# Designing a minibinder for a 4-vinyl reductase domain

The target is a 4-vinyl reductase (4VR) domain-containing protein from unclassified Candidatus Altiarchaeales.

Target sequence: MESIQLEREEILEIKKLINSILGKSARGLFYSIGQIIGRNIAKKAMNKNREKYFNKAGDIILKRNIAEFISFEGDVITTKNCVEVLDEKKIASDANKCHIMRGLIVALYEVYQNKKRYCEELECQSLGAERCVFKIEKEAF

Starting binder sequence: MSEKERKIKRLEELAEEFEEALDENDRKKMKKVGKKALKDLGISLEKIEDSDVIILSRPGGVVAAKNKEAFKENLVDIVYEARKFL

Predicted starting complex, target first:
């Protein structure tokens, strides 16, 4: 057995619990969790051809219901209805951003480029945007 | 009409043709539209057999939808993101 199924609502409740315990420190934990998931996807998607790598990574992400739509264009990544998007629109709060997805995405880029990177979420559906937009940046300090 | 605008319009047409092929479950039509997308725009457009994922790609960029329902529901976003390939 290589995988198990969790419901989206279980993931959201786990995030809520961890946020209540750790407060602002929770974002780093979620990012690290996302990196674990992303490294596993990167391993399965690995290919010398960049286009084939991201095609396979996207295929895995979507097949596993992590999101309904994903776009990789250079260092900008767009998703719709990823697993972390809240059912109800929330007032802007960093805690409501898709920190697991940030970590997943950064791992795809770090593994492929063999360089430290940082992923920031520029727009988030949970905060009212039409879609989530992520950007890969050089690792800050 | 500029060359880029013509290509964007062509992309919209081919995405709509692909949507029709998905609705009809017409694999020959899907492949035919995919060949047109590659010839006219340099874009690979296909449905992945094993996963039902639909992917538009070229070197440097990928746009993907989970299945035909997601492709249809997100057609505007798919075209918006894929126009960046042109």
């Amino acid at each position: 057995m290589e995988s198990i199924q969790l419901e989206r609502e279980e993931i959201l409740e786990i995030k809520k619990l961890i946020n209540s315990i750790l407060g602002k420190s929770a974002r780093g934990l979620f990012y690290s969790i996302g990196q674990i998931i992303g490294r596993n996807i990167a391993k399965k998607a690995m290919n010398k051809n960049r286009e084939k790598y991201f095609n396979k990574a996207g295929d895995i992400i979507l097949k596993r219901n992590i999101a309904e739509f994903i776009s990789f264009e250079g260092d900008v990544i767009t998703t719709k209805n990823c697993v972390e998007v809240l059912d109800e629109k929330k007032i802007a709060s960093d805690a409501n951003k898709c920190h697991i997805m940030r970590g997943l995405i950064v791992a795809l880029y770090e593994v492929y480029q063999n360089k430290k990177r940082y992923c920031e979420e520029l727009e988030c559906q949970s905060l009212g945007a039409e879609r989530c937009v992520f950007k890969i940046e050089k690792e800050a300090f | 009409m500029s060359e880029k605008e013509r290509k964007i319009k062509r992309l919209e047409e081919l995405a709509e043709e692909f949507e029709e092929a998905l609705d009809e479950n017409d694999r020959k039509k899907m492949k035919k539209v995919g060949k047109k997308a590659l010839k006219d725009l340099g874009i690979s457009l296909e449905k992945i057999e094993d996963s039902d994922v639909i992917i538009l790609s070229r070197p440097g960029g990928v746009v993907a939808a989970k299945n035909k329902e997601a492709f249809k529901e997100n057609l505007v976003d798919i075209v918006y993101e894929a126009r960046k390939f042109l």

Every structure and binding effect described here is a computational prediction, not a measurement.

## Mutant 1: V53→I + R58→Q

In the starting binder, loop residue V53 rests against target D59 and L62, while R58, on strand 2, grazes target E51. Does V53→I + R58→Q weaken or strengthen the predicted grip?

It weakens it greatly, and the starting design remains the running best. No reliable bound arrangement emerges. Isoleucine may crowd the site, but the two substitutions cannot be separated here.

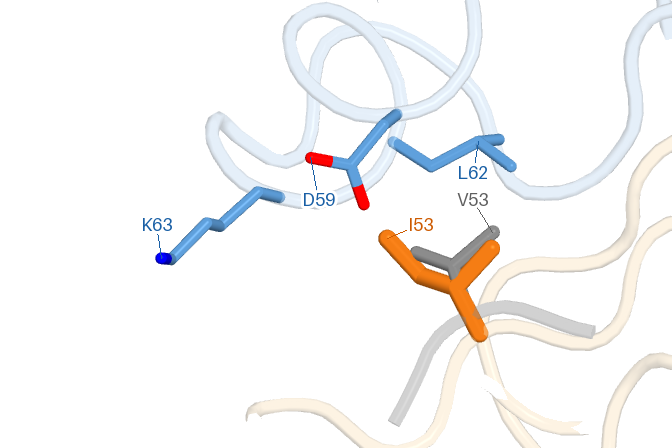
V53→I beside target D59, L62 and K63, with the old side chain gray, the new one orange and target residues blue. Here and below, any dashes link polar atoms that lie close in one sampled model; the discussion ignores those that don't recur across predictions.

## Mutant 2: F85→Q

Binder F85, at the end of helix 3, only brushes target E73. Is F85→Q expected to enhance or reduce affinity?

It is expected to enhance it, and this mutant becomes the running best. Q85 still just brushes target E73, binder E81 now sits near that like charge, and binder N74 stops packing on target K80. These contacts do not explain the gain.

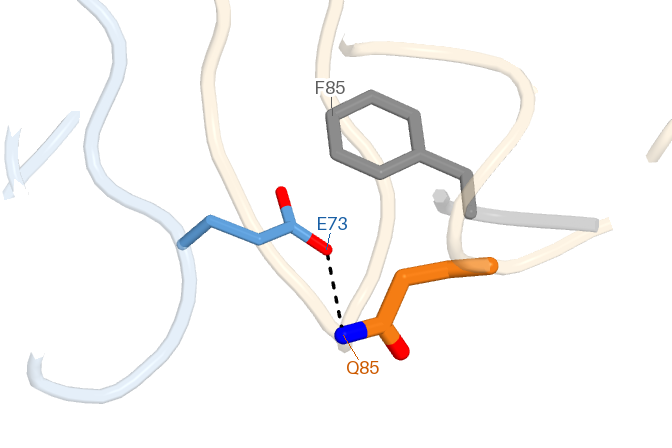
F85→Q beside target E73.

## Mutant 3: V53→L

Binder V53 still packs against target D59 and L62. With V53→L alone, would you predict a stronger or weaker binder?

Much weaker, so valine stays. The mutant has no dependable placement on the target. Leucine is also hydrophobic, but longer and differently branched, which suggests that this loop position needs a particular size and shape.

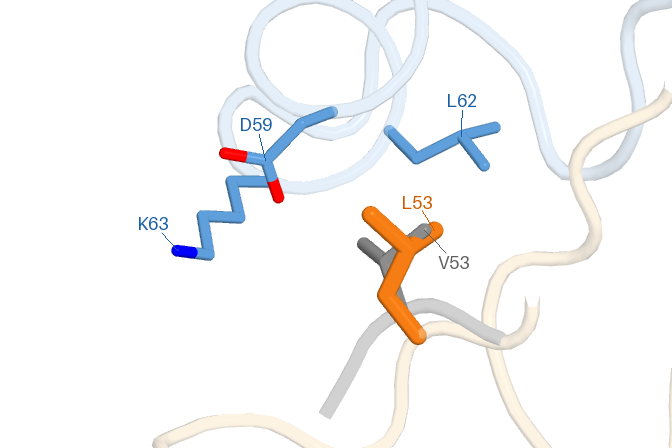
V53→L beside target D59, L62 and K63.

## Mutant 4: V53→W + K84→R

This pair replaces the same valine, against target D59 and L62, and binder K84, which grazes target E73 from helix 3. If only predicted improvements are worth making, does V53→W + K84→R qualify?

It does not; predicted binding falls steeply, and both substitutions are dropped. Again the binding mode is uncertain. K84→R may contribute, but every larger residue tried at 53 has ended this way, pointing to limited room.

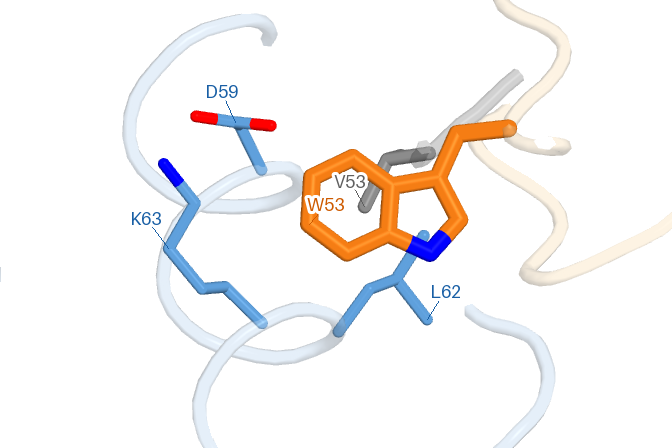
V53→W beside target D59, L62 and K63.

## Mutant 5: L38→E + E81→Q

Binder L38, in helix 2, has no lasting target contact. Binder E81, in helix 3, packs and hydrogen-bonds with target S71, close to the like charge of target E73. What is the verdict on L38→E + E81→Q?

It is predicted to be detrimental and is set aside. Q81 only skims target S71 and E73, and packing is lost between binder V53 and target D59 and between binder D77 and target F69. E38 makes no steady contact, though it could disturb the binder's own fold. Either substitution may be responsible.

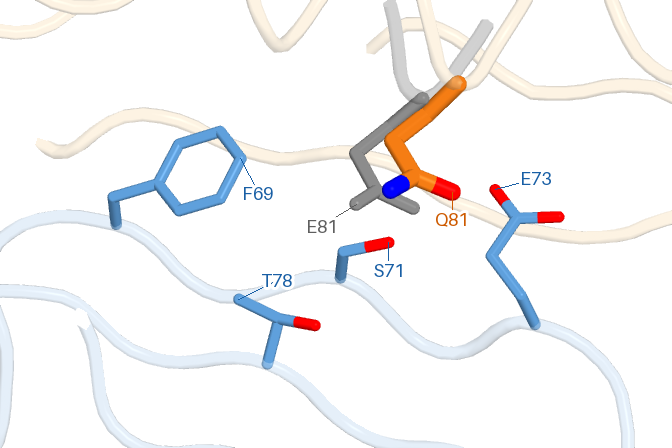
E81→Q among target F69, S71, E73 and T78.

## Mutant 6: S57→Q + G61→A

Binder S57, on strand 2, packs on target E51 and hydrogen-bonds to it and to target N55. Binder G61, on strand 3, grazes target F72 and E73. Is the predicted effect of S57→Q + G61→A enhancing, neutral or detrimental?

Detrimental, so the running best stands. Q57 keeps serine's contacts, A61 packs on target E73, and binder G60 gains backbone hydrogen bonds to target E51 and G74. However, binder V53, D77 and E81 each lose a contact. The added bulk may shift how the strands sit.

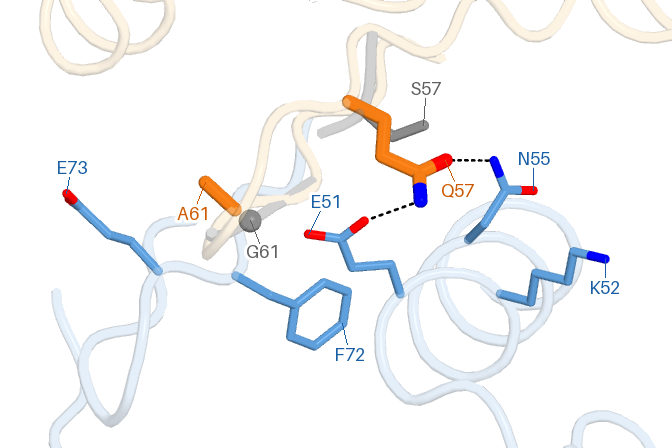
S57→Q + G61→A near target E51, K52, N55, F72 and E73.

## Mutant 7: A15→L + E81→L

Binder A15, in helix 1, makes no steady target contact, and binder E81 still hydrogen-bonds to target S71 beside acidic E73. Does A15→L + E81→L loosen or tighten the modelled grip?

It tightens it, giving a new running best. L81 packs on target E73 and binder V63 gains target S71, while L15 stays off the interface. The hydrogen bonds from binder positions 81 and 51 disappear, as do both packing contacts lost in mutant 5, so those losses need not be costly. Replacing charge repulsion with nonpolar packing may help, although L15 could also contribute through the fold.

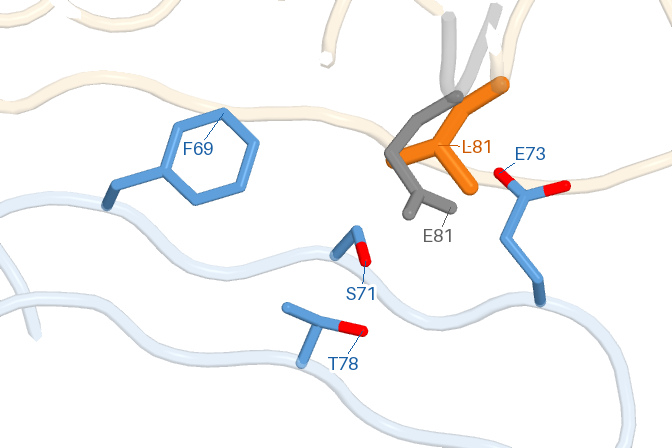
E81→L among target F69, S71, E73 and T78.

## Mutant 8: I48→N + I78→T

Binder loop residue I48 lightly touches target D59, and binder I78, in helix 3, packs on target F69. Should we expect I48→N + I78→T to raise or lower affinity?

Affinity is expected to rise, and both substitutions are carried forward. N48 hydrogen-bonds to target D59, whereas T78 only grazes F69. Binder I55 gains packing on target D59, and binder D77 packs on target F69 and forms a salt bridge with target K80. An amide suits a carboxylate better than a hydrocarbon does, a plausible but unisolated source of the gain.

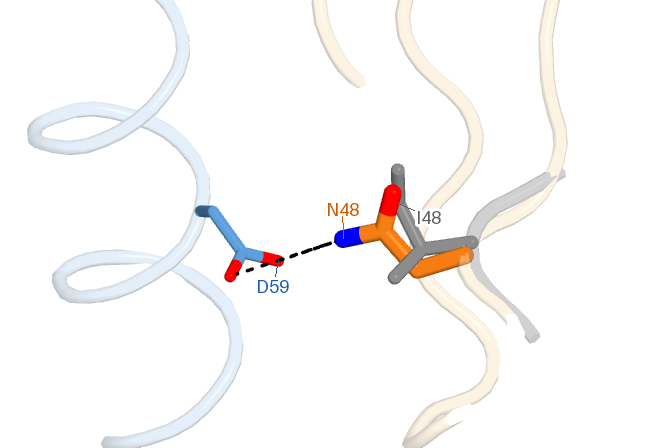
I48→N beside target D59.

## Mutant 9: E46→Y + V76→E

Neither binder E46, on strand 1, nor binder V76, in helix 3, steadily touches the target. Would E46→Y + V76→E make a stronger or weaker predicted binder?

Stronger, and it becomes the running best. Y46 just reaches target N55, E76 makes no lasting contact, and binder I55 loses its packing on target D59. The contacts leave the improvement unexplained.

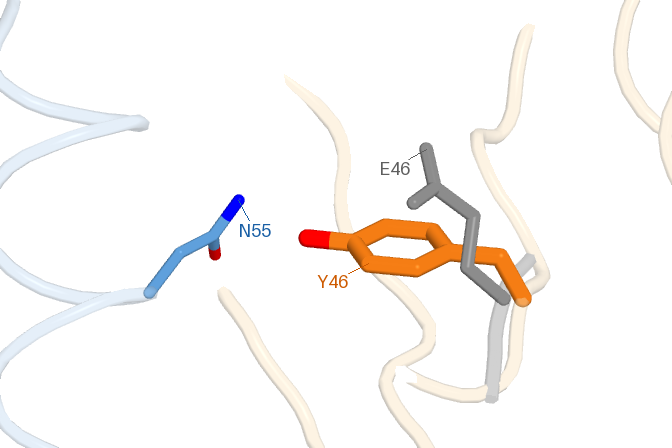
E46→Y beside target N55.

## Mutant 10: I55→N + R58→S

On strand 2, binder I55 packs on target N55. Binder R58 now forms a salt bridge with target E73 and a backbone hydrogen bond to target E51. On a budget reserved for predicted gains, does I55→N + R58→S qualify?

It does not; predicted binding is about flat, and the running best is kept. The new asparagine only grazes target N55, S58 keeps the backbone bond, and binder L81 gains target T78. The lost salt bridge seems dispensable, unless other changes compensate.

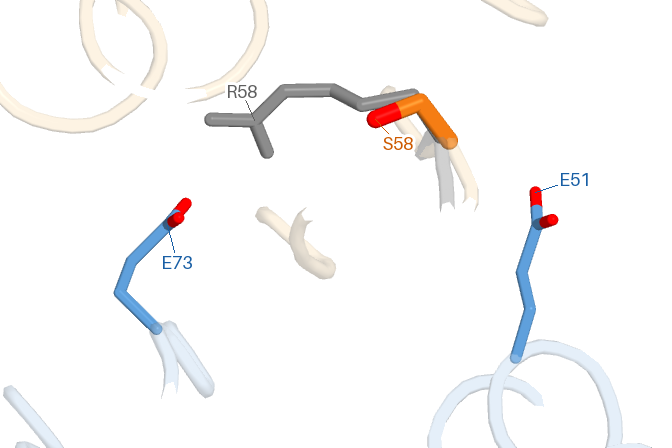
R58→S near target E51 and E73.

## Mutant 11: A65→F + N74→R

Binder A65, on strand 3, brushes target L62, E68 and F69. Binder N74, in helix 3, packs on target F69 and hydrogen-bonds to target K80. What is the verdict on A65→F + N74→R?

It is predicted to be severely detrimental and is discarded. F65 packs on target F69, but R74 lies near the positive charges of target K80 and R131. Binder K66 loses target L62, and binder D77 loses its packing on F69. Repulsion, crowding or both probably outweigh a new hydrogen bond from binder Q85 to target E73.

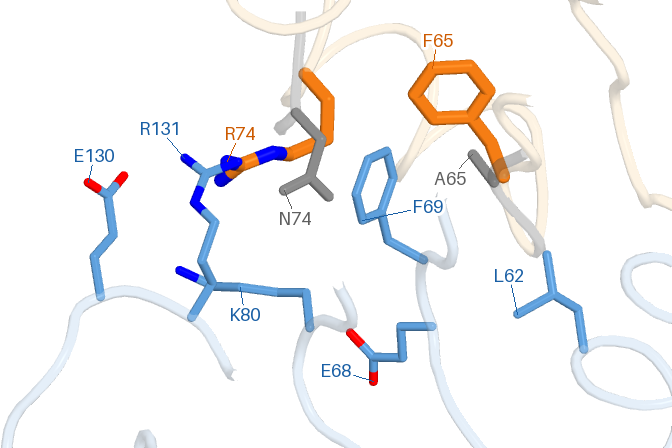
A65→F + N74→R among target L62, E68, F69, K80, E130 and R131.

## Mutant 12: A64→S + K66→Y

Binder A64 pairs its backbone with target I70. Just past strand 3, binder K66 packs on target L62 and E68, hydrogen-bonds to target N65 and pairs backbones with E68. How would you classify the predicted effect of A64→S + K66→Y?

Strongly detrimental, so neither is kept. S64 packs and hydrogen-bonds with target S71, and Y66 packs on target F69, but the original contacts are gone, including both backbone pairings. The strand has probably slipped out of alignment with the target's strand.

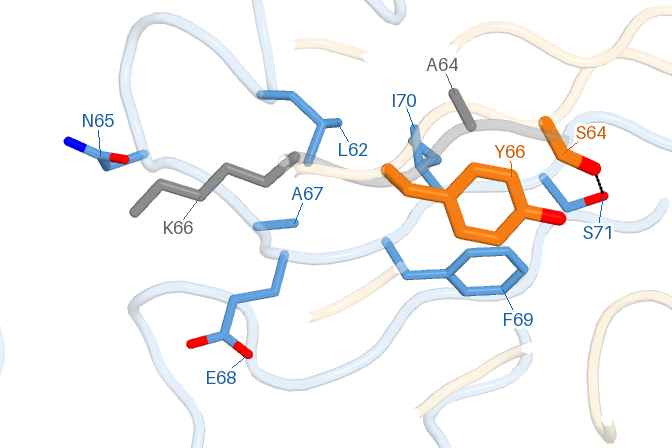
A64→S + K66→Y near target L62, N65, A67, E68, F69, I70 and S71.

## Mutant 13: G61→K

Binder G61 lies at the start of strand 3, lightly touching target F72 and E73. Does G61→K weaken or strengthen the predicted hold?

It weakens it sharply, and glycine stays. K61 packs on target E73 and forms a salt bridge with it, but binder R58 loses its own bridge there. Binder K66 and D77 also lose packing on target L62 and F69, respectively. Together with mutant 6, this suggests the position needs glycine's small size or backbone freedom.

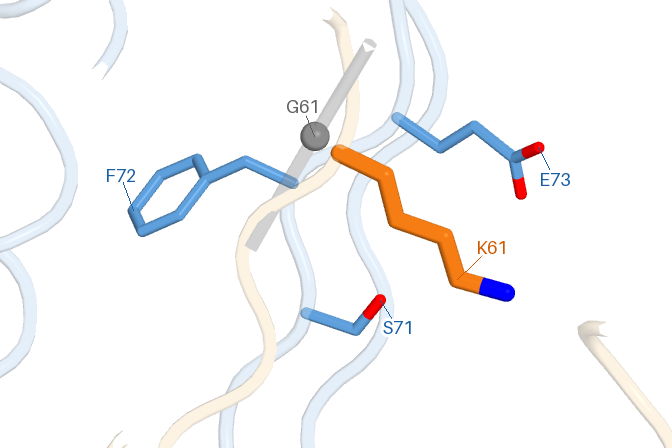
G61→K beside target S71, F72 and E73.

## Mutant 14: V62→E + A65→R

Binder V62, on strand 3, packs against target F54, N55 and F72 and pairs backbones with F72. Binder A65 skims target L62, E68 and F69. Is V62→E + A65→R expected to enhance or reduce affinity?

A large reduction is expected, and the running best is unchanged. No trustworthy complex is obtained. Burying a carboxylate against two phenylalanines is likely to be costly, though the long arginine may share the blame.

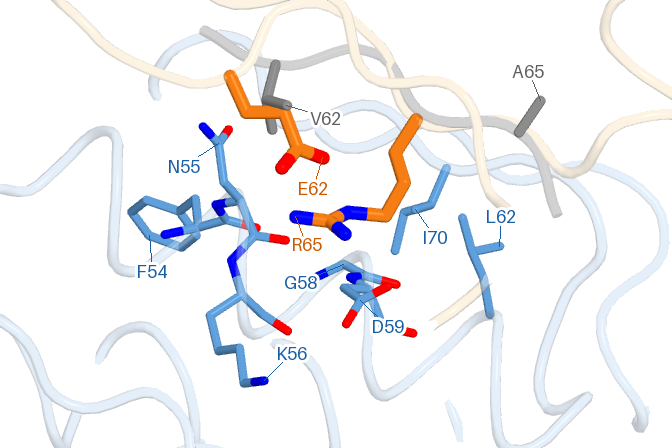
V62→E + A65→R laid onto the earlier design's pose, with target F54, N55, K56, G58, D59, L62 and I70.

## Mutant 15: Y46→M + L81→Y

Binder Y46 grazes target N55, and binder L81 now packs on target F69. With Y46→M + L81→Y, would you predict stronger or weaker binding?

Weaker, so both are left behind. M46 has no steady contact. Y81 leaves target F69 to pack on S71, E73 and T78, hydrogen-bonding to the last, and binder I55 regains target D59. Leucine may fit position 81 better despite touching less, or the tyrosine at 46 may matter.

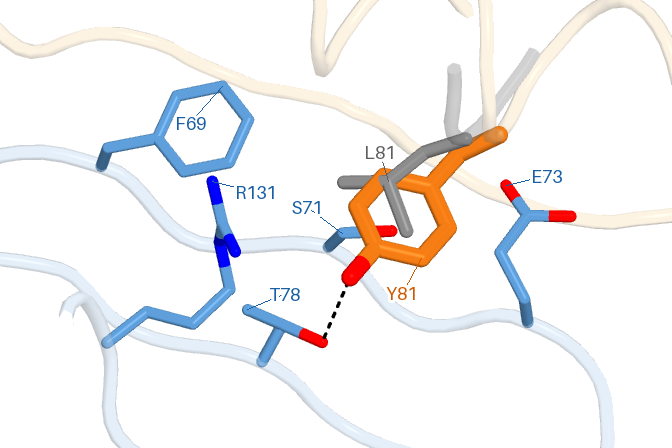
L81→Y among target F69, S71, E73, T78 and R131.

## Mutant 16: P59→V + D77→Q

Binder loop residue P59 brushes target R50 and E51. Binder D77 packs on target F69 and forms salt bridges with target K80 and R131. If only predicted gains earn a place, does P59→V + D77→Q earn one?

No; predicted binding is essentially level, and the running best stays. V59 loses touch, while Q77 packs on target F69 and R131 without salt bridges. Binder N74 switches its hydrogen bond from target K80 to R131, and binder R58 and L81 each lose a contact. This basic patch appears to accept a neutral polar partner.

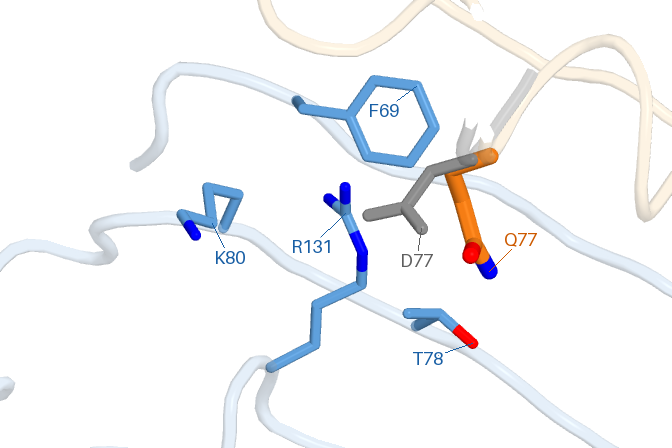
D77→Q among target F69, T78, K80 and R131.

## Mutant 17: N48→K + K66→L

Binder N48 hydrogen-bonds to target D59, and binder K66 engages target L62, N65 and E68. What is the verdict on N48→K + K66→L?

It is predicted to be highly detrimental and is not adopted. K48 packs on target D59 without a salt bridge, and L66 trades lysine's contacts for target F69. Binder V62 loses target F54, which binder V63 picks up, and binder S57 and R58 each lose a polar contact. As in mutant 12, the strand seems to slip, implicating the loss of K66 without isolating it.

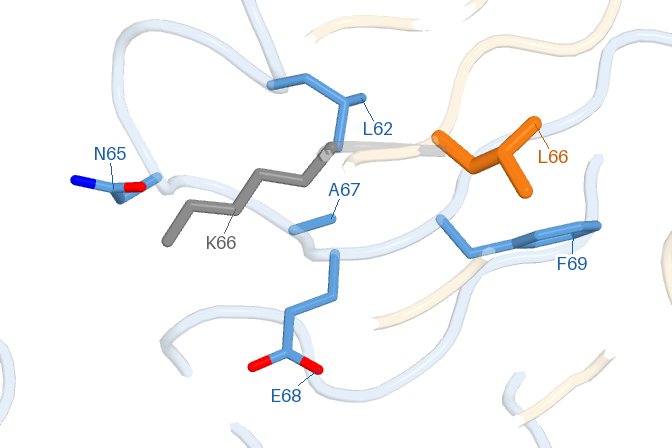
K66→L near target L62, N65, A67, E68 and F69.

## Mutant 18: I55→H

Binder I55 packs on target N55. Is I55→H predicted to be enhancing, neutral or detrimental?

Neutral, so isoleucine is retained. H55 hydrogen-bonds to target N55 and D59 and packs on D59, while binder V53 and A70 gain packing on target K63 and E68. However, binder N48 loses its bond to target D59, and binder S51 its packing on K63. Histidine probably just exchanges one set of contacts for another.

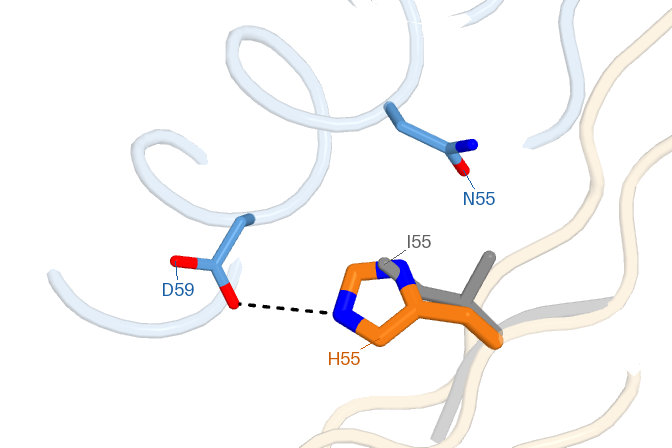
I55→H beside target N55 and D59.

## The overall best design

Mutant 9 is the overall best, with a confidently modelled interface and far better predicted binding than the start. It carries A15→L + E46→Y + I48→N + V76→E + I78→T + E81→L + F85→Q.

Final binder sequence: MSEKERKIKRLEELLEEFEEALDENDRKKMKKVGKKALKDLGISLYKNEDSDVIILSRPGGVVAAKNKEAFKENLEDTVYLARKQL

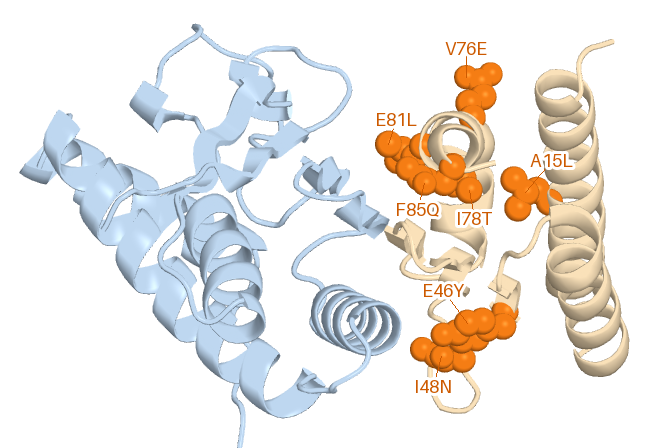
The whole final complex, with the target pale blue, the binder pale orange and the side chains that differ from the start as orange spheres.

## What this target wants from a binder

The predictions favor a binder strand paired with the target's strand, with binder V62, A64 and K66 bonding through their backbones to target F72, I70 and E68. They favor a compact hydrophobic residue at 62 against target F54 and F72, glycine at 61, small residues at 64 and 65, and lysine at 66. Apart from G61, this evidence comes from paired substitutions.

Along the target's helix, they favor valine at binder position 53 against target D59 and L62, with hydrogen-bonding residues at 48 and 51 for D59 and at 57 for target E51 and N55. Binder positions 55 and 58 appear more tolerant. From helix 3, they favor leucine at 81 on target F69, and neutral polar or acidic residues at 74 and 77 facing target K80 and R131.

The changes to avoid, on these predictions, are enlarging binder position 53, crowding the paired strand, burying charge at 62 and pointing a positive charge at the target's basic patch. A new salt bridge or hydrogen bond is not enough to predict a gain when it displaces contacts already in place.